The target was a DUF2513 domain-containing protein from Lactobacillaceae.

Target sequence: MEFNKNVVRILLINIENKQLSDDFLNVLTAKNVHDNIQESLEYVEYYLHILSEGGFIDLIENGEIFINRLTYKGQSLLDNIRNQQVWDTVLAKTSKLNSVSLDVISITAENVVLELIDI

Starting nanobody (both chains numbered sequentially): QVQLQESGGGLVQAGGSLRLSCTASGRTLSLNYMGWFRQAPGKEREFVATVNWSGDSTDYADSVKGRFTISRDNAKNTVYLQMNSLKPEDTAVYYCAAFEGSLNIRTSNPDYWGQGTQVTVSS

Co-folded model of the target and the binder:
Amino acid sequence: MEFNKNVVRILLINIENKQLSDDFLNVLTAKNVHDNIQESLEYVEYYLHILSEGGFIDLIENGEIFINRLTYKGQSLLDNIRNQQVWDTVLAKTSKLNSVSLDVISITAENVVLELIDI
Amino acid sequence: QVQLQESGGGLVQAGGSLRLSCTASGRTLSLNYMGWFRQAPGKEREFVATVNWSGDSTDYADSVKGRFTISRDNAKNTVYLQMNSLKPEDTAVYYCAAFEGSLNIRTSNPDYWGQGTQVTVSS
Repeated sequence: MEFNKNVVRILLINIENKQLSDDFLNVLTAKNVHDNIQESLEYVEYYLHILSEGGFIDLIENGEIFINRLTYKGQSLLDNIRNQQVWDTVLAKTSKLNSVSLDVISITAENVVLELIDI
Repeated sequence: QVQLQESGGGLVQAGGSLRLSCTASGRTLSLNYMGWFRQAPGKEREFVATVNWSGDSTDYADSVKGRFTISRDNAKNTVYLQMNSLKPEDTAVYYCAAFEGSLNIRTSNPDYWGQGTQVTVSS
């Protein structure tokens, strides 16, 4: 499956929104995230596993996939890429490559932010 | 793969209003921007308006600012163009467009196009 950068950003936004919109009684599941995104559950689960393997989120698997939290690394990435100007620049910088890893996207976003601050 | 379908075009008198809709289907989470372009007979296709996925970043061509409003409803995968105070100069085929990458307003190369819907403004 080809890696889609926009899906990563949208999932991180949705995970953060779910954590902020509720108190401690609501548990985030892959199904809860899936219901808000209009994609197949398998598609959402694929990206959740990639995000977890990369250290951006913590998952708990017990018959169902639960999202424990955004990690520090995950929150840091989201803080950089939620800004549309940063995101557009990241997409432009990485568009000439057929595929880039999530870690490369993260480093690129950090560099873009640093360049904007130094202006 | 994304497919775009426009609706809402038609004939309207100058000063009137129309609302265009564009519904996206397929891998729509891959989209960064959606928007509208238009092409009048004998002219090049031109940018009209764009909106990002979250709906909080919009842009308009100078010729339509203050008269046209773009919005989106992600629950319906639909982008709207509310066109008020229409002028005969607004007569064109209006195309929905979608972008996976960054938007370059100097080019007309979206990743996906709709079929187009005719808008005709009579004087």

All structures and binding outcomes here were predicted from modelled complexes, not measured.

The first variant combined R27Q, N32A and G101P. In CDR1, Arg27 had formed a salt bridge with target Glu39 and packed on Tyr43, and Asn32 had hydrogen-bonded to target Gln84 and Asp88. Gly101 in CDR3 had grazed target Leu91. The mutations were predicted to be strongly affinity-reducing, and the starting design remained the template. No reliable pose emerged, but removing a charge pair and a hydrogen-bonding amide together was a plausible cause.

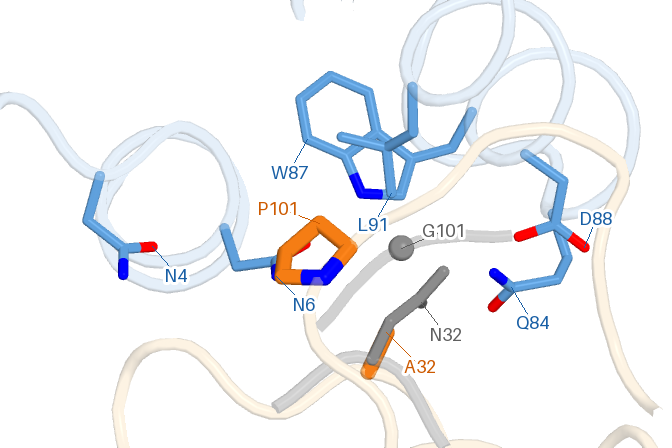
N32A and G101P overlaid on the template pose near target Gln84, Asp88 and Leu91, with old side chains gray, new ones orange and target residues blue. In every panel, a dashed line is a polar contact in that particular model; the text goes by what most predictions agree on, which may be fewer bonds.

L29M, L31K and S102I came next. Leu29 had packed against target Val7, Ile10, Ile37 and Glu39, Leu31 had brushed target Asn6, and Ser102 had rested on target Asp88. The set greatly weakened predicted binding and was dropped. With no dependable placement, the cause was uncertain, although branched isoleucine may have fitted poorly beside the aspartate.

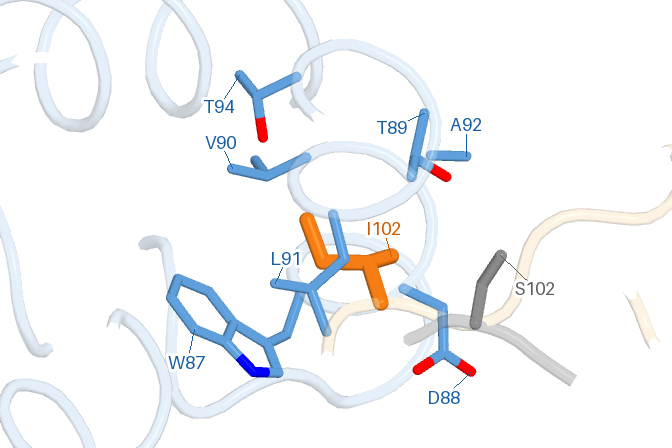
S102I overlaid on the template pose near target Asp88, Leu91 and Ala92.

Another variant joined L29A with E100D and G101R. Leu29 had covered the target's hydrophobic Val7, Ile10 and Ile37, the Glu100 backbone had hydrogen-bonded to target Asn6, and Gly101 had lain at the edge of target Leu91. The modelled interaction lost much strength against the template, and its geometry was unresolved. Alanine probably left the hydrophobic patch exposed, while arginine may have crowded CDR3.

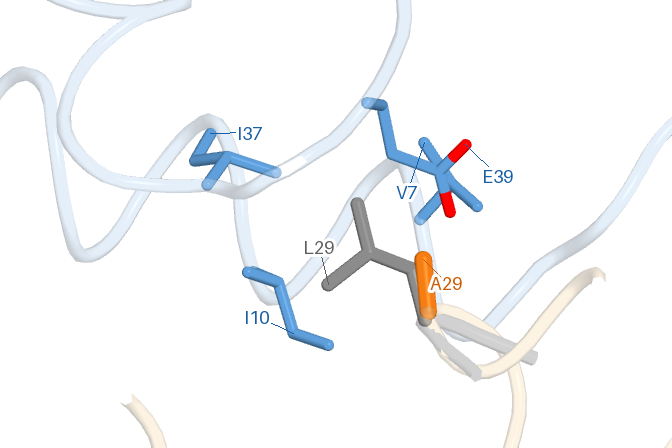
L29A overlaid on the template pose beside target Val7, Ile10, Ile37 and Glu39.

S30H, N52S and S102P changed one residue in each CDR. Ser30 had bonded to target Asn6 through its backbone, Asn52 had packed on and hydrogen-bonded to target Gln84, and Ser102 had contacted target Asp88. Against the target, these made for a better predicted binder, which became the template.

His30 kept the backbone bond, packed on target Asn4 and hydrogen-bonded to both Asn4 and Tyr43. Pro102 packed on target Ala92 as well as Asp88. Ser52 still touched target Gln84 but without the hydrogen bond, and framework Ala75 lost its backbone bond to target Gln38. The imidazole's reach and the proline's compact, rigid ring may have outweighed those losses, though no mutation was tested alone.

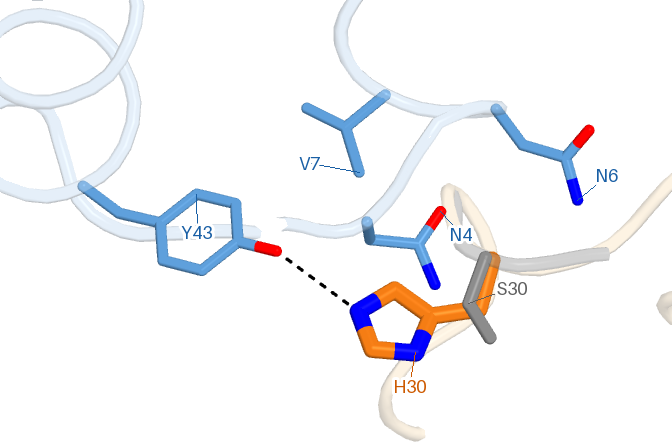
S30H among target Asn4, Asn6, Val7 and Tyr43.

The new template received L29A, L31F and E100Q. Leu29 had still occupied the target's hydrophobic patch, Leu31 had skimmed target Asn6 and Ile10, and Glu100 had made its backbone bond to Asn6. Judged against the template, the set conferred greatly diminished predicted binding. No convincing complex formed. Since glutamine could in principle keep a backbone bond, truncating Leu29 was again a suspect.

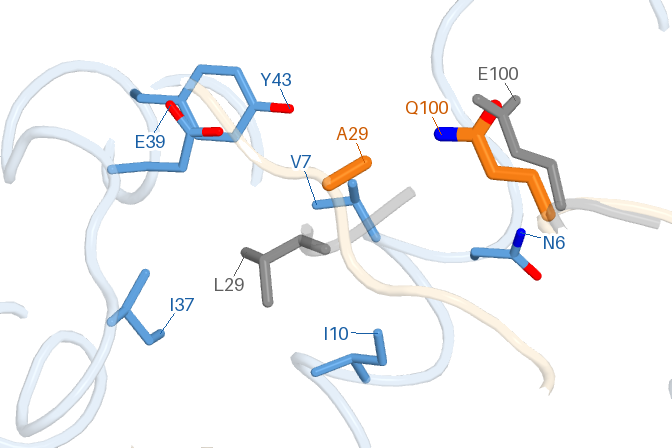
L29A and E100Q overlaid on the template pose near target Asn6, Val7, Ile10 and Ile37.

G26Y, S57R and P102L each introduced a larger side chain. Gly26 had lightly touched the target's Gln38–Glu39 loop, Ser57 in CDR2 had packed on target Gln84, and Pro102 had sat against target Asp88 and Ala92. Predicted binding strength seemed far lower than for the template. The model settled on no pose; the added bulk, or the loss of proline's restraint on CDR3, could have been responsible.

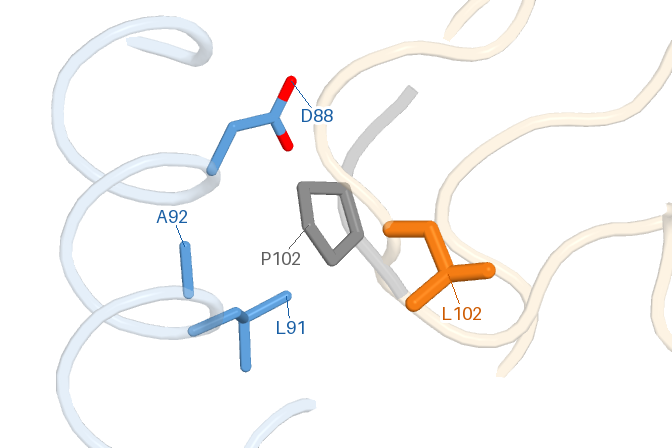
P102L overlaid on the template pose beside target Asp88, Leu91 and Ala92.

G26N, N32D and L103P followed. Gly26 had bordered target Gln38 and Glu39, Asn32 had bonded to target Gln84 and Asp88, and Leu103 in CDR3 had just reached Asp88. The prediction classed them as strongly affinity-reducing, with no trustworthy pose. Aspartate lacks asparagine's side-chain hydrogen-bond donor and would probably have been repelled by Asp88, and a second consecutive proline may have distorted CDR3.

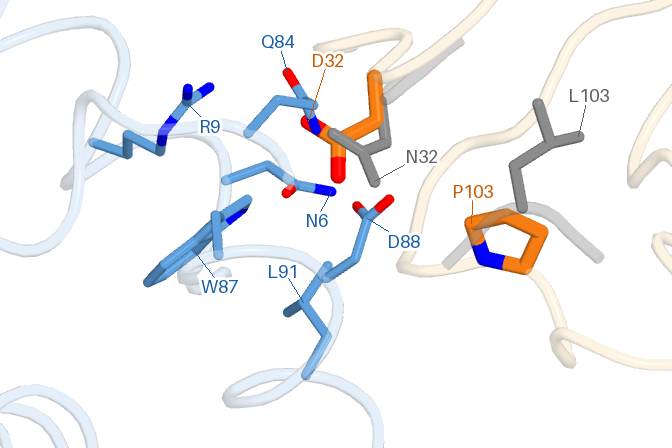
N32D and L103P overlaid on the template pose near target Gln84, Trp87 and Asp88.

L29Y and W53L were paired with the reversion P102S. Leu29 and CDR2's Trp53 had both packed on target Ile10, with Leu29 also covering Val7, Ile37 and Glu39, while Pro102 had met target Asp88 and Ala92. Together they sharply weakened computed binding, and the new contacts could not be established. Tyrosine may have been too large for the leucine's place, and leucine too small to replace the indole.

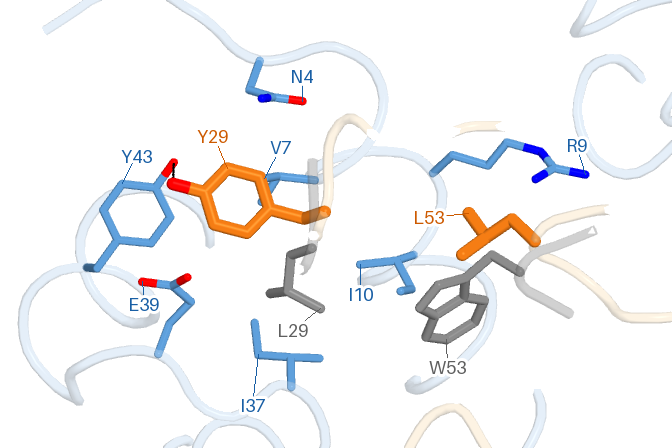
L29Y and W53L near target Val7, Ile10 and Ile37.

The next variant carried Y33R, S57T and P102F. Tyr33 in CDR1 had packed on target Gln84 and Asp88 and hydrogen-bonded to the latter. Ser57 had touched target Gln84, and Pro102 target Asp88 and Ala92. The predicted interaction lost a great deal of strength against the template and had no well-defined pose. Arginine might have paired with Asp88, but perhaps could not replace a flat ring, and phenylalanine may have overfilled the proline's site.

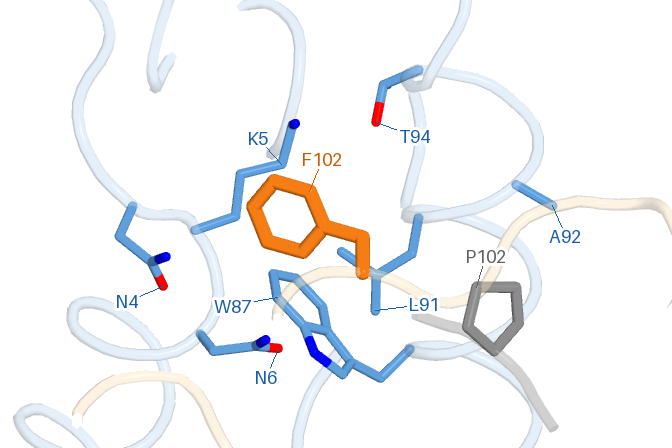
P102F overlaid on the template pose near target Trp87, Leu91 and Ala92.

N32Q, Y33F and G101S were chemically conservative mutations. Asn32 and Tyr33 had supplied hydrogen bonds to target Asp88, Asn32 had also bonded to target Gln84, and Gly101 had grazed target Leu91. They made for a much worse predicted binder, which could not be placed reliably. Lengthening the amide and removing the tyrosine hydroxyl may have disrupted a network that depended on exact geometry.

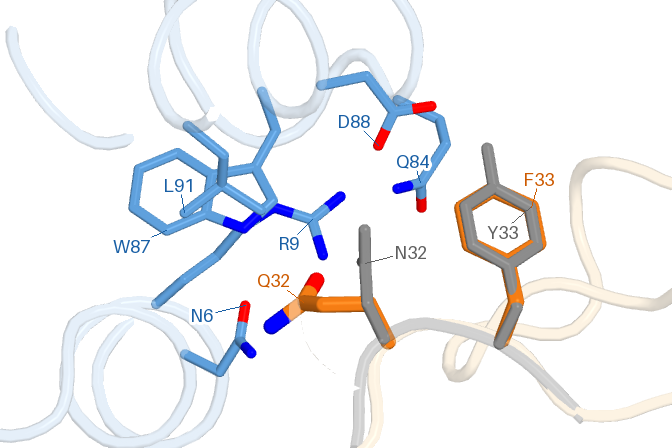
N32Q and Y33F overlaid on the template pose beside target Gln84 and Asp88.

G26K, T28H and S57Y were then combined. Gly26 and Thr28 had made only glancing contact with target Glu39, as Gly26 had with Gln38, and Ser57 had packed on target Gln84. Relative to the template, they conferred much poorer modelled binding. No clear pose was available to separate the effects, but tyrosine may have crowded Gln84, or CDR1 may have needed glycine's backbone freedom.

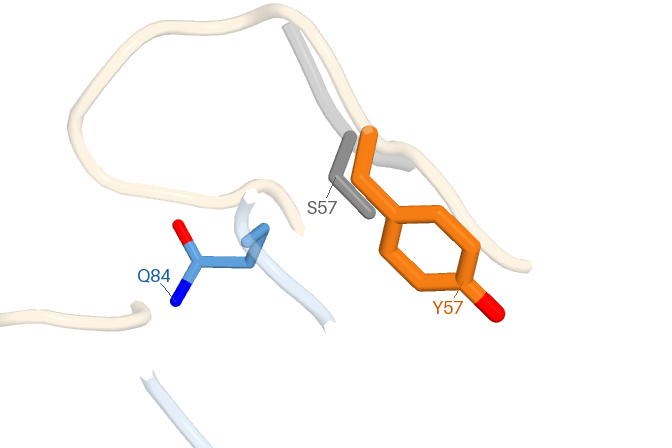
S57Y overlaid on the template pose beside target Gln84.

G26E, T28N and S52E added two negative charges. Gly26 and Thr28 had flanked target Glu39, and Ser52 had rested on target Gln84. Expected binding strength fell far below the template's, and the binder's position was uncertain. Repulsion was a reasonable guess, since the target already presented Glu39 near one glutamate and Asp88 on the helix facing the other.

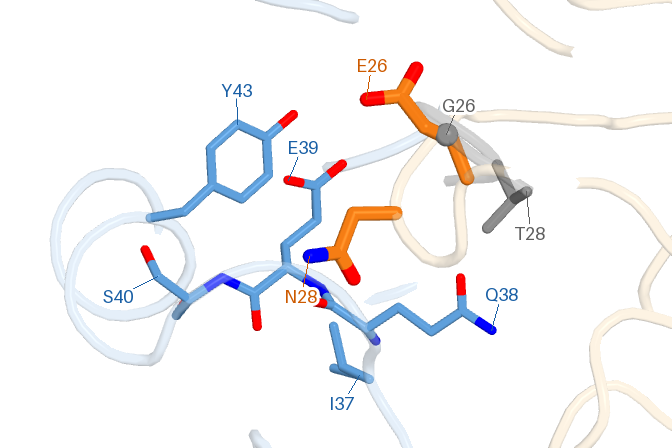
T28N and G26E overlaid on the template pose near target Gln38, Glu39 and Tyr43.

H30L came with G101N and P102S. His30 had hydrogen-bonded to target Asn4 and Tyr43, and through its backbone to Asn6. Gly101 had brushed target Leu91, and Pro102 had packed on target Asp88 and Ala92. This set was computed to be strongly affinity-reducing and gave no credible pose. Leucine could not reproduce the imidazole's hydrogen bonds, and replacing the glycine–proline pair may have reshaped CDR3.

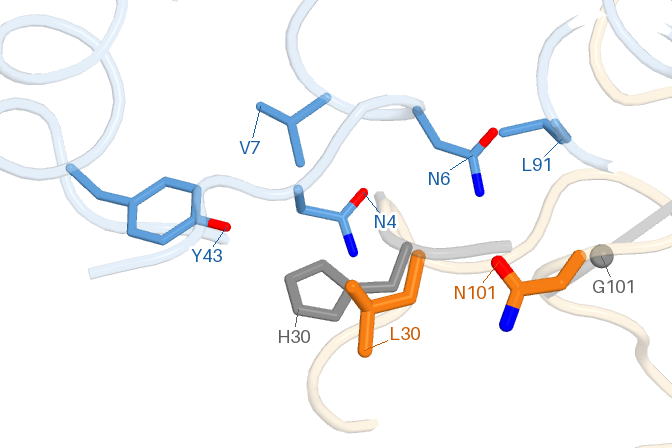
H30L and G101N overlaid on the template pose near target Asn4, Tyr43 and Leu91.

R27M, L29Q and W53V were tested together. Arg27 had formed its salt bridge with target Glu39, Leu29 had covered target Val7, Ile10 and Ile37, and Trp53 had packed on Ile10. They greatly weakened predicted binding, leaving the interface undefined. A polar glutamine and a small valine probably gave the target's hydrophobic patch too little cover, and methionine could not pair with the glutamate.

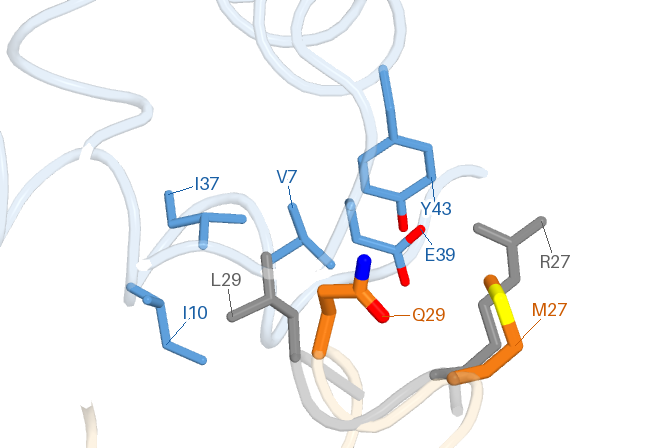
L29Q and R27M overlaid on the template pose near target Val7, Ile10, Ile37 and Glu39.

Another combination was H30R, S52L and G101Y. His30 had engaged target Asn4, Asn6 and Tyr43, Ser52 had touched target Gln84, and Gly101 had lain near target Leu91. The modelled interaction was far weaker than the template's, with no dependable pose. Arginine can donate hydrogen bonds but may have been too long here, and the other two mutations put bulk where small residues had fitted.

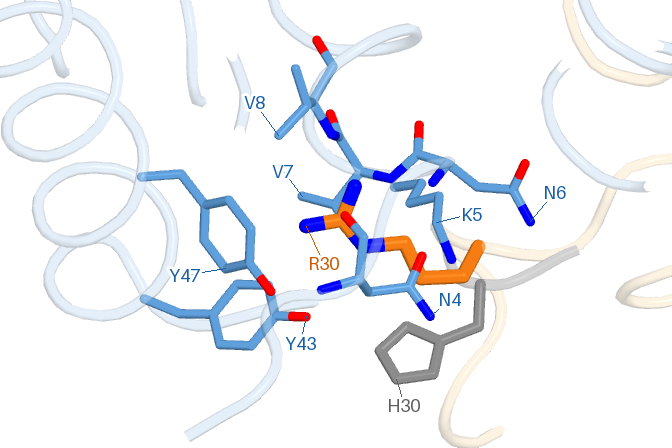
H30R overlaid on the template pose among target Asn4, Asn6, Val7 and Tyr43.

T28H, L31F and S54T were also made on that template. Thr28 had grazed target Glu39, Leu31 had skimmed target Asn6 and Ile10, and Ser54 in CDR2 had lacked any steady contact. Against the target, they made for a far better predicted binder, and all three were kept.

His28 hydrogen-bonded to target Glu39 and packed on Glu39 and Tyr43. Phe31 only brushed target Asn6, and Thr54 lightly touched target Arg9, Ile13 and Gln84. CDR1 also redistributed its contacts: Arg27 lost its salt bridge, Leu29 left target Val7 and Ile10, and His30 took over that packing while bonding to the backbone of target Ile37. The two histidines probably suited this partly hydrophobic, partly polar surface, but no mutation could be credited alone. T28H and L31F had each appeared in a much weaker predicted binder, so their effects apparently depended on the accompanying mutations.

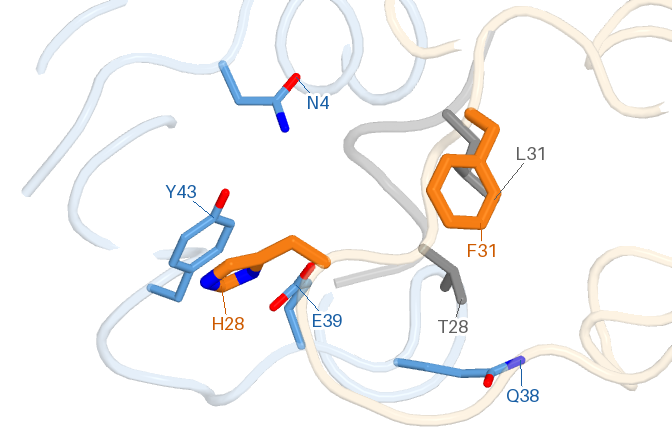
T28H and L31F near target Asn4, Gln38, Glu39 and Tyr43.

This variant was the best overall. It carried T28H, S30H, L31F, N52S, S54T and S102P, had a confidently modelled interface, and was predicted to bind far better than the starting nanobody.

Final sequence: QVQLQESGGGLVQAGGSLRLSCTASGRHLHFNYMGWFRQAPGKEREFVATVSWTGDSTDYADSVKGRFTISRDNAKNTVYLQMNSLKPEDTAVYYCAAFEGPLNIRTSNPDYWGQGTQVTVSS

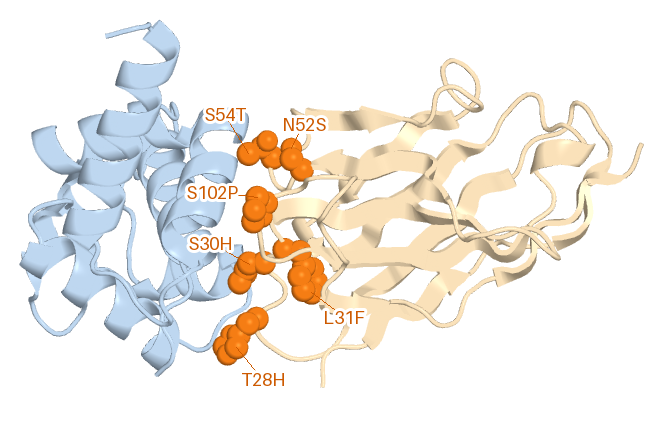
The whole final complex, with the target pale blue, the binder pale orange and side chains that differ from the start as orange spheres.

Overall, the predictions favored CDR1 rings able both to pack and to hydrogen-bond. His28 met target Glu39 and Tyr43, while His30 covered target Val7, Ile10 and Ile37 and bonded to Glu39, with Trp53 adding cover on Ile10. Target Gln84 and Asp88 suited a short neutral amide at binder position 32, a hydroxyl-bearing ring at 33, and small serines at 52 and 57. Compact Pro102 fitted against target Asp88, Leu91 and Ala92. The backbones of His30 and Glu100 held target Asn6, and framework Asn74, Ala75 and Asn77 bonded to target Gln38.

The predictions disfavored variants that added acidic residues near target Glu39 or Asp88, disturbed Asn32 or Tyr33, shrank Trp53, enlarged the residues at 52, 57 or 102, or replaced Gly26, Leu29 or Gly101. Because mutations always came in threes, these cautions applied to combinations and did not rule out any single substitution.